# Antibody Fv designs against a WXG100 family protein

The target was a bacterial WXG100 family type VII secretion target.

Target sequence: MAKAIMDPEDVRNFANELGRIHDELQQNLTNLQAKFSALGETWEDQEHEKFAEEFRAGVKGLKRFLEFAGKQVPFLLRKAQRIEDYLKQR

Starting heavy (HC) and light (LC) chains, each numbered sequentially: VH: EVQLLESGGGLVQPGGSLRLSCAASGFIVFLYLMSWVRQAPGKGLEWVSSIGGLGFSTFYADSVKGRFTISRDNSKNTLYLQMNSLRAEDTAVYYCARISLLLGGDPDDEDVWGQGTTVTVSS VL: QAVLTQPASLSASPGASASLTCTLRSGSGAVISDVYWYQQKPGSPPQYLLRYALKDFSQQGSGVPSRFSGSKDASANAGILLISGLQSEDEADYYCMILHNNSLVFGGGTKLTVL

Predicted complex (target, then binder):
């Protein structure tokens, strides 16, 4: 046996898990940002400004992860489909 | 240029079905949470449904739960709203919208609305 | 069960300012968060104006004049859209919106008349 072919169902299950986590993270981050906005109504000092800047930078970093996952899920699903099609032709 | 274009509206009898489409251009729709918002004649804006960027999370207004299904085909950069068991109160202009929910200083994350497609539910 | 309440109408003179309020009431006592503002003219879709969360967490829409600004009145649990230097083209319907429990909640809209 020259090389094992990856199980397309395992690839599909991982891609679906990543997709679900991507959407949940997007929504949870949005809710957290809204709660931070509500918190800031009572927090008006110099440390609030620094915290807000670092929070915004953190949000930006997590947006980069969401972009990564958004690209990888369709790629993995296409790959699983190609493997499945190959196995059916054998 | 970022655009959203709705289609599929029309006149339908109560109990009928329609499928609305929203074609996105100028951005990749799967990177965004997308929404349908409707406006009945002479009334305000009403949220209908939202879907996560990859289609794994969906949310519905109570008034449409069980009757409407939001979906997306990311290979076609297109959002859908399947509307079943239509009622007279579903008569409205239906807008597809990208609502930017995260602040990150990116100017391209502004809200974008389509031109709308009209659904009329009447005998 | 969150409700955003806006006055149905407001009138102001050219050159004056208009202050449009958007008050959140909910059974849970939720504090108003990011407030989105849209302008809608007859026969047209809504147009994004701005989002106000905090002084350091806000976004003006591209091409929206700086005479449009957002703020909050924490004691009233309300968002505020301020339009200064009113012009005749500012006559429109104005809607506010928030995210609440993964739902978008819209206010009923304010018709602004510039006399």
């Amino acid at each position: 046996m020259a090389k094992a072919i990856m199980d397309p169902e395992d690839v599909r299950n991982f891609a679906n898990e990543l997709g679900r986590i991507h959407d949940e993270l997007q929504q949870n981050l949005t809710n957290l940002q809204a709660k931070f906005s509500a918190l800031g109504e009572t927090w008006e000092d110099q440390e609030h400004e620094k915290f807000a800047e670092e929070f915004r930078a953190g949000v930006k970093g997590l947006k980069r992860f969401l972009e990564f996952a958004g690209k990888q899920v369709p790629f993995l699903l296409r790959k699983a489909q190609r493997i499945e099609d190959y196995l059916k032709q054998r | 240029e970022v655009q959203l274009l709705e289609s599929g509206g029309g006149l339908v009898q109560p109990g009928g079905s329609l499928r609305l489409s929203c074609a996105a251009s100028g951005f990749i729709v799967f990177l965004y949470l997308m929404s349908w918002v409707r406006q009945a004649p002479g009334k305000g804006l009403e949220w209908v449904s939202s879907i996560g960027g990859l289609g794994f999370s969906t949310f519905y207004a109570d008034s449409v739960k069980g009757r409407f299904t939001i979906s997306r085909d990311n290979s076609k950069n297109t959002l859908y709203l399947q509307m079943n068991s239509l009622r007279a109160e579903d008569t409205a202009v239906y807008y597809c919208a990208r609502i930017s929910l995260l602040l990150g200083g990116d100017p391209d994350d502004e809200d974008v609305w389509g031109q709308g497609t009209t659904v009329t539910v009447s005998s | 069960q969150a409700v955003l309440t806006q006055p149905a109408s407001l009138s102001a003179s050219p050159g004056a300012s208009a202050s449009l309020t958007c008050t959140l009431r909910s059974g849970s006592g939720a504090v108003i968060s990011d407030v989105y503002w849209y302008q809608q003219k007859p026969g047209s879709p809504p147009q994004y104006l701005l989002r106000y969360a905090l002084k350091d967490f806000s976004q003006q829409g591209s091409g929206v004049p700086s005479r449009f600004s957002g703020s909050k009145d924490a004691s009233a649990n309300a968002g505020i859209l301020l339009i200064s230097g009113l012009q005749s083209e500012d006559e429109a319907d104005y809607y506010c919106m928030i995210l609440h429990n993964n739902s978008l909640v819209f206010g009923g809209g304010t018709k602004l008349t510039v006399l």

All structures and outcomes here were predicted computationally, and none was tested by experiment.

## The loops along the target helix from D23 to S37

The first design, HC L101Y in CDR-H3 with LC A53Y in CDR-L2, came out behind the start in the prediction. HC L101 had rested on target T30 and made a backbone hydrogen bond to Q33, while LC A53 had only grazed target S37 and E41. The variant could not be placed reliably, so neither tyrosine could be singled out.

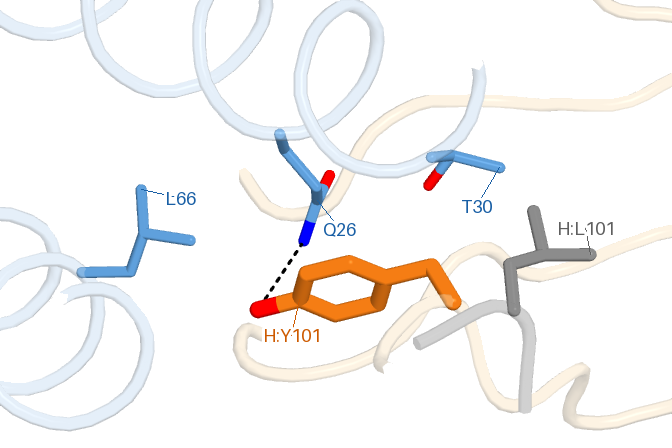
HC L101Y near target Q26, T30 and L66, with the old side chain gray, the new one orange and target residues blue. Each close-up shows one of several predicted models, with close polar atoms joined by dashes; the description keeps to bonds found in a majority of the models.

Pairing HC Y32N in CDR-H1 with LC A53L made no clear predicted difference. HC residue 32 brushed target Q26 either way. The leucine gained packing against target Q33 and S37 and a backbone hydrogen bond to S37, but LC D34 lost its own bond to that serine, possibly cancelling the gain. Neither mutation was kept.

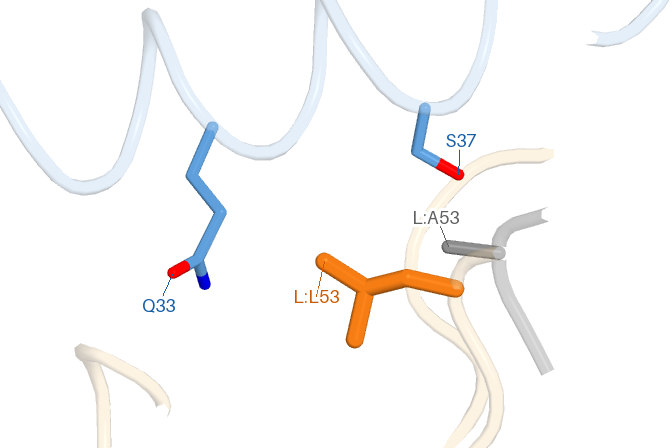
LC A53L beside target Q33 and S37.

HC F56A in CDR-H2 with LC D34Y in CDR-L1 was expected to hurt badly. The HC F56 ring had covered target N16, G19, R20 and D23, and LC D34 had hydrogen-bonded to target S37. No dependable complex emerged. Losing the broad aromatic surface, crowding the light-chain site, or both could have been responsible.

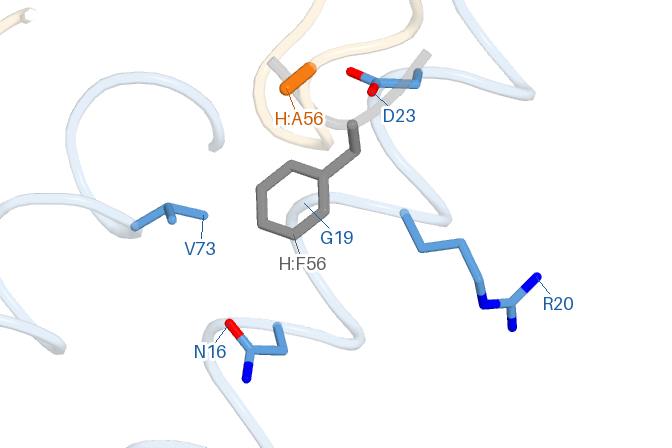
HC F56A with target N16, G19, R20, D23 and V73.

The prediction also put HC G53A with HC L103P behind the start. These CDR-H2 and CDR-H3 positions had made backbone hydrogen bonds to target D23 and Q33, respectively. Removing glycine and introducing proline both restrict the backbone and may have disturbed those bonds, but the variant's placement was too uncertain to tell.

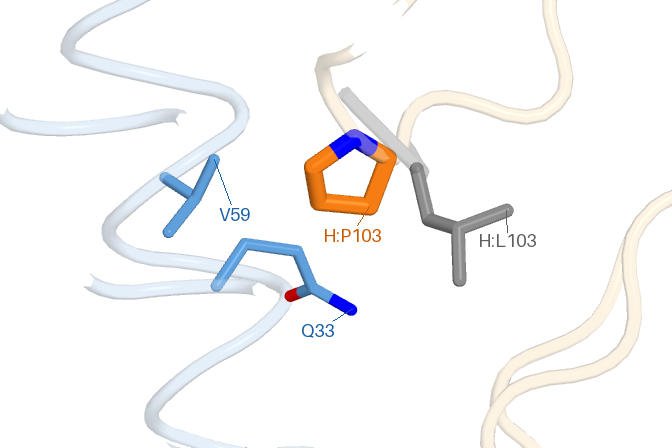
HC L103P near target Q33 and V59.

HC S57K with HC L101Q came out about level and was not retained. The CDR-H2 lysine kept the backbone bond to target D23 and added packing against D23 and E24. The glutamine preserved leucine's contacts and hydrogen-bonded to target T30, although LC L99 lost touch with that threonine. Extra contacts did not guarantee a better design.

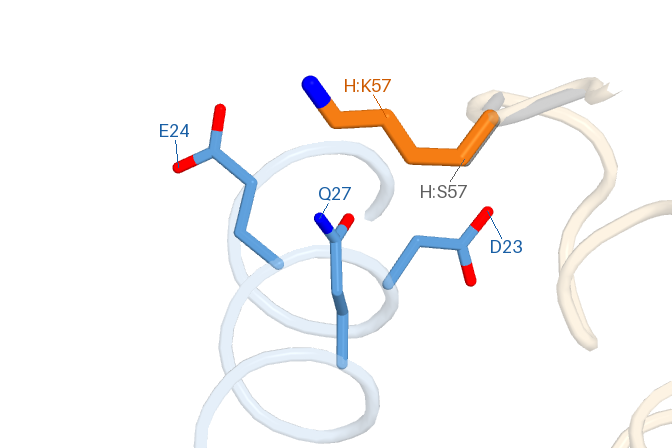
HC S57K beside target D23, E24 and Q27.

HC L101Y alone was predicted to be roughly neutral, leaving the start as the best design so far. Tyrosine still lay against target T30 but lacked the backbone bond to Q33. This tolerance suggested that the first design had suffered from LC A53Y or from the combination.

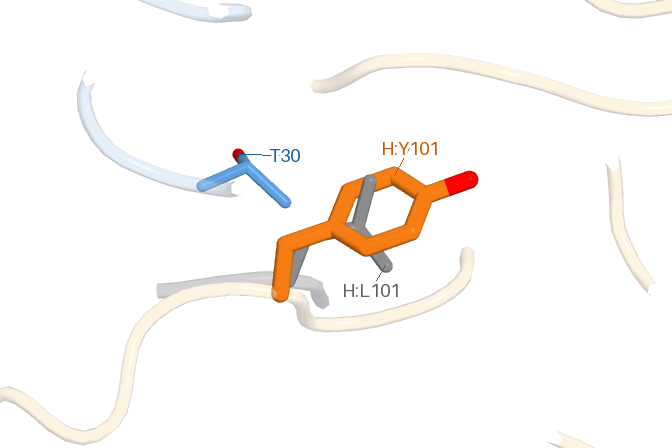
HC L101Y against target T30.

## CDR-H2 and the light-chain contacts around target Q33

HC G55R with LC D34I was expected to help, and became the best design so far. Arginine retained the backbone bond to target D23, added a salt bridge to it and leaned on R20. Isoleucine exchanged aspartate's hydrogen bond to target S37 for packing against Q33, whose methylene groups can accommodate a nonpolar neighbor. Either mutation could have supplied the gain.

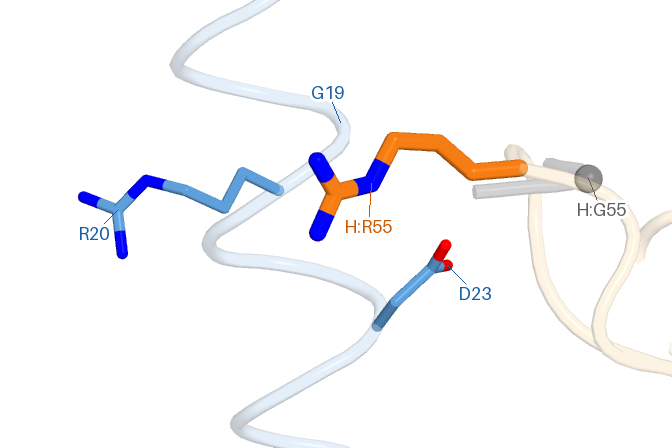
HC G55R with target G19, R20 and D23.

On that background, LC I34V fell far behind in the prediction. Isoleucine had sat against target Q33, whereas valine gave no trustworthy arrangement of the complex. Since valine is just one carbon smaller, reach may have mattered, though that contact hardly explained so large a drop.

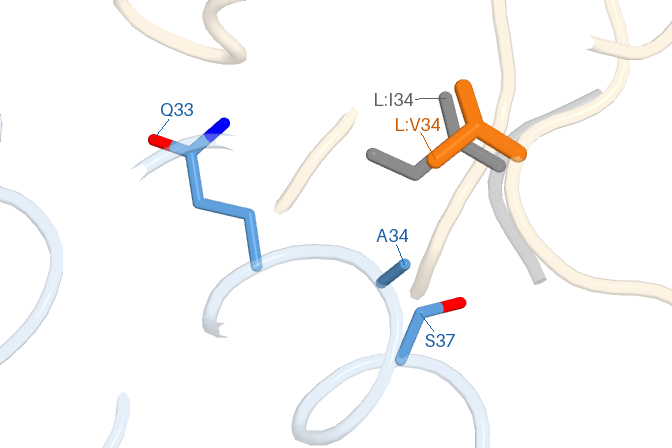
LC I34V near target Q33, A34 and S37.

Combining HC L54K in CDR-H2 with LC D56E in CDR-L2 was expected to hurt severely. HC L54 had nestled among target H22, G70 and V73, and LC D56 had made a backbone bond to target R56. The new contacts were unresolved. Burying lysine's charge in a largely nonpolar patch was a plausible cost, but the longer glutamate could also have contributed.

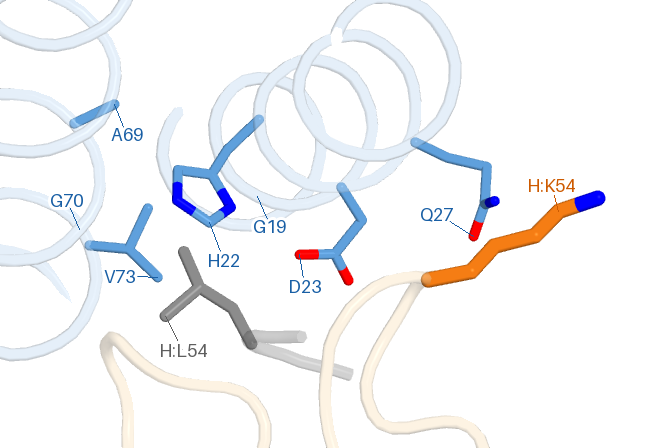
HC L54K laid onto the earlier design's pose, among target residues including G19, H22, D23, G70 and V73.

LC V31T in CDR-L1 with LC F57D in CDR-L2 came out behind the best design so far. Valine had touched target A38, and phenylalanine had spanned target Q33, F36, F55 and R56. Both mutations put polar groups where nonpolar ones had packed, a possible cause that the uncertain structure could not confirm.

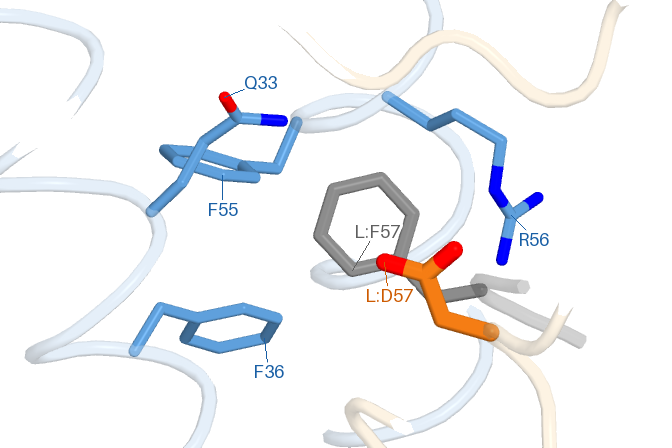
LC F57D with target Q33, F36, F55 and R56.

## CDR-H2 at target H22, D23 and V73

HC L54F together with LC A53L landed far behind in the prediction. HC L54 had occupied the patch at target H22, G70 and V73, and LC A53 now had a backbone bond to target S37. Both replacements added bulk, but no reliable structure showed whether either clashed. The pair was dropped.

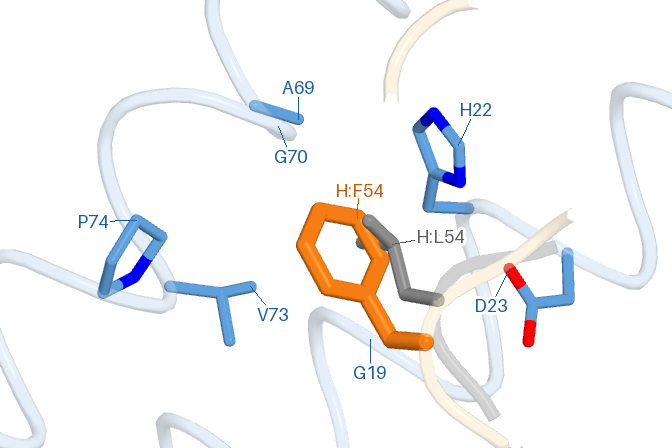
HC L54F among target residues including H22, G70, V73 and P74.

HC L54F together with HC G52S came out ahead, and both were carried forward. The ring kept leucine's contacts and extended its packing to target G19 and D23, plausibly fitting the shallow surface left by target G19 and G70. HC residue 52 made no consistent target contact before or after. Phenylalanine was therefore acceptable here, suggesting that the preceding design had suffered from LC A53L in that setting or from lacking the serine.

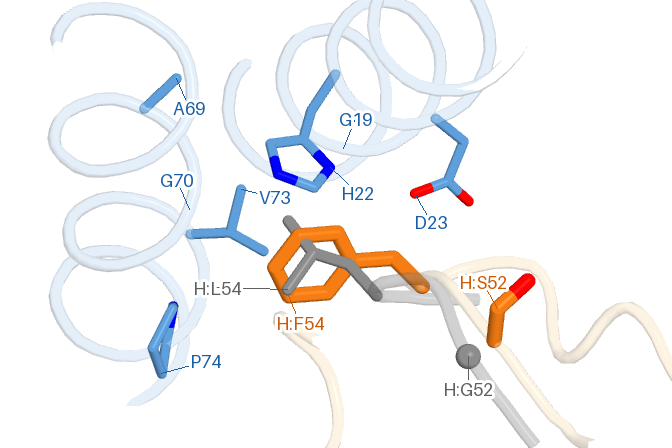
HC L54F and HC G52S with target residues including G19, H22, D23, G70 and V73.

The reversion HC R55G was expected to help and gave the new best design so far. By then arginine had lost its salt bridge, retaining only a backbone bond to target D23 that glycine also made. Elsewhere, HC F30 gained packing against target G70 and K71, and HC L31 a backbone bond to target Q26. This hinted that LC D34I had driven the earlier paired gain, although CDR-H2 had changed since.

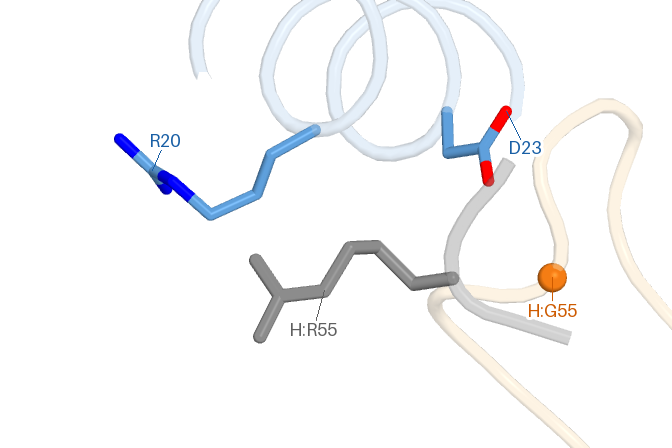
HC R55G beside target R20 and D23.

## The edges of CDR-H3 and CDR-H1

HC G104T in CDR-H3 left the prediction essentially unchanged and was not kept. Glycine had skimmed target K60, whereas threonine rested against K63. Meanwhile HC L101 lost packing with target Q26, perhaps making an even trade.

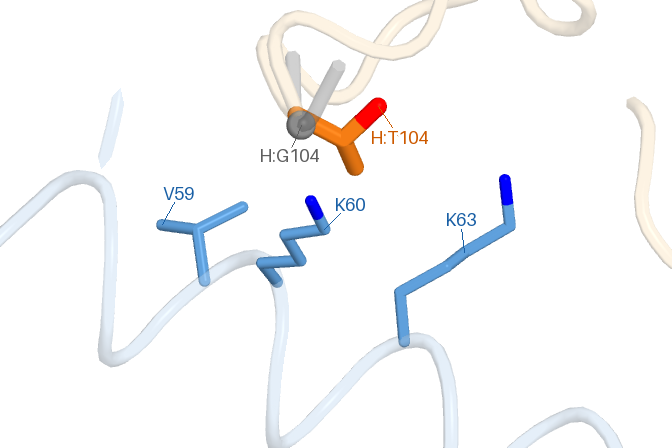
HC G104T near target V59, K60 and K63.

With HC L33A in CDR-H1, the design came out ahead in the prediction, and the mutation was retained. Leucine had made no lasting target contact and alanine scarcely reached target Q26, so direct contacts did not explain the gain. The smaller residue may have let the loops settle differently: HC L31 gained contact with target G70, LC V31 with target E41, and LC I34 a backbone bond to target S37.

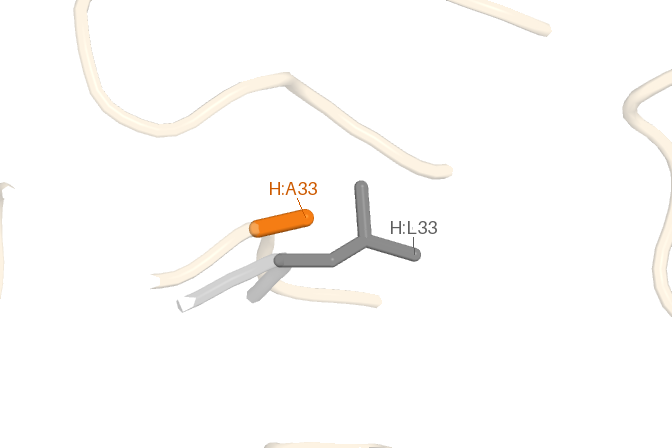
HC L33A, with no target residue close enough to be drawn.

## The whole interface

The best design overall carried HC L33A, HC G52S, HC L54F and LC D34I. It came out far ahead of the start, with a confidently predicted interface in which HC S52 now hydrogen-bonded to target D23.

Final sequences: VH: EVQLLESGGGLVQPGGSLRLSCAASGFIVFLYAMSWVRQAPGKGLEWVSSISGFGFSTFYADSVKGRFTISRDNSKNTLYLQMNSLRAEDTAVYYCARISLLLGGDPDDEDVWGQGTTVTVSS VL: QAVLTQPASLSASPGASASLTCTLRSGSGAVISIVYWYQQKPGSPPQYLLRYALKDFSQQGSGVPSRFSGSKDASANAGILLISGLQSEDEADYYCMILHNNSLVFGGGTKLTVL

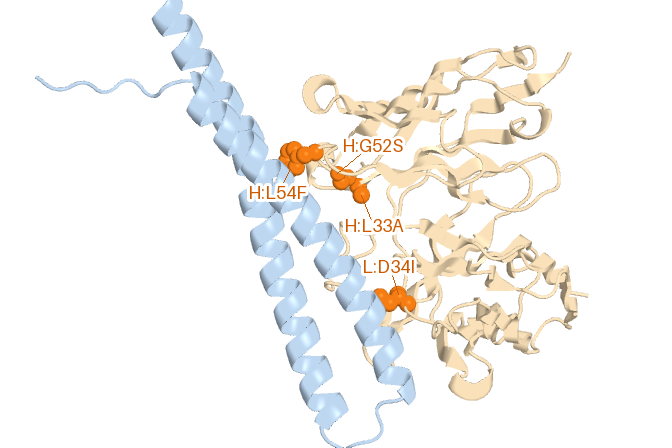
The final complex, with the target pale blue, the binder pale orange and side chains that differ from the start as orange spheres.

The predictions favored a CDR-H2 that surrounded target D23 with backbone hydrogen bonds, using small residues at HC 52, 53 and 55 and aromatic rings at HC 54 and 56. They also favored alanine over leucine at HC 33, isoleucine at LC 34 against target Q33, and retaining the ring at LC 57 against target F55 and R56. HC 101 tolerated leucine, glutamine or tyrosine against target T30. Nonpolar packing by HC L102 and LC L54 persisted, as did salt bridges from HC D109 to target K63 and LC K72 to target E41, but these positions were never varied.

The clearest thing to avoid was shortening LC I34 to valine. On evidence from paired mutations only, the predictions also disfavored charge at HC 54 or LC 57, losing the HC 56 ring, restricting the backbone at HC 53 or 103, and bulk at LC 53, although leucine there was tolerated once.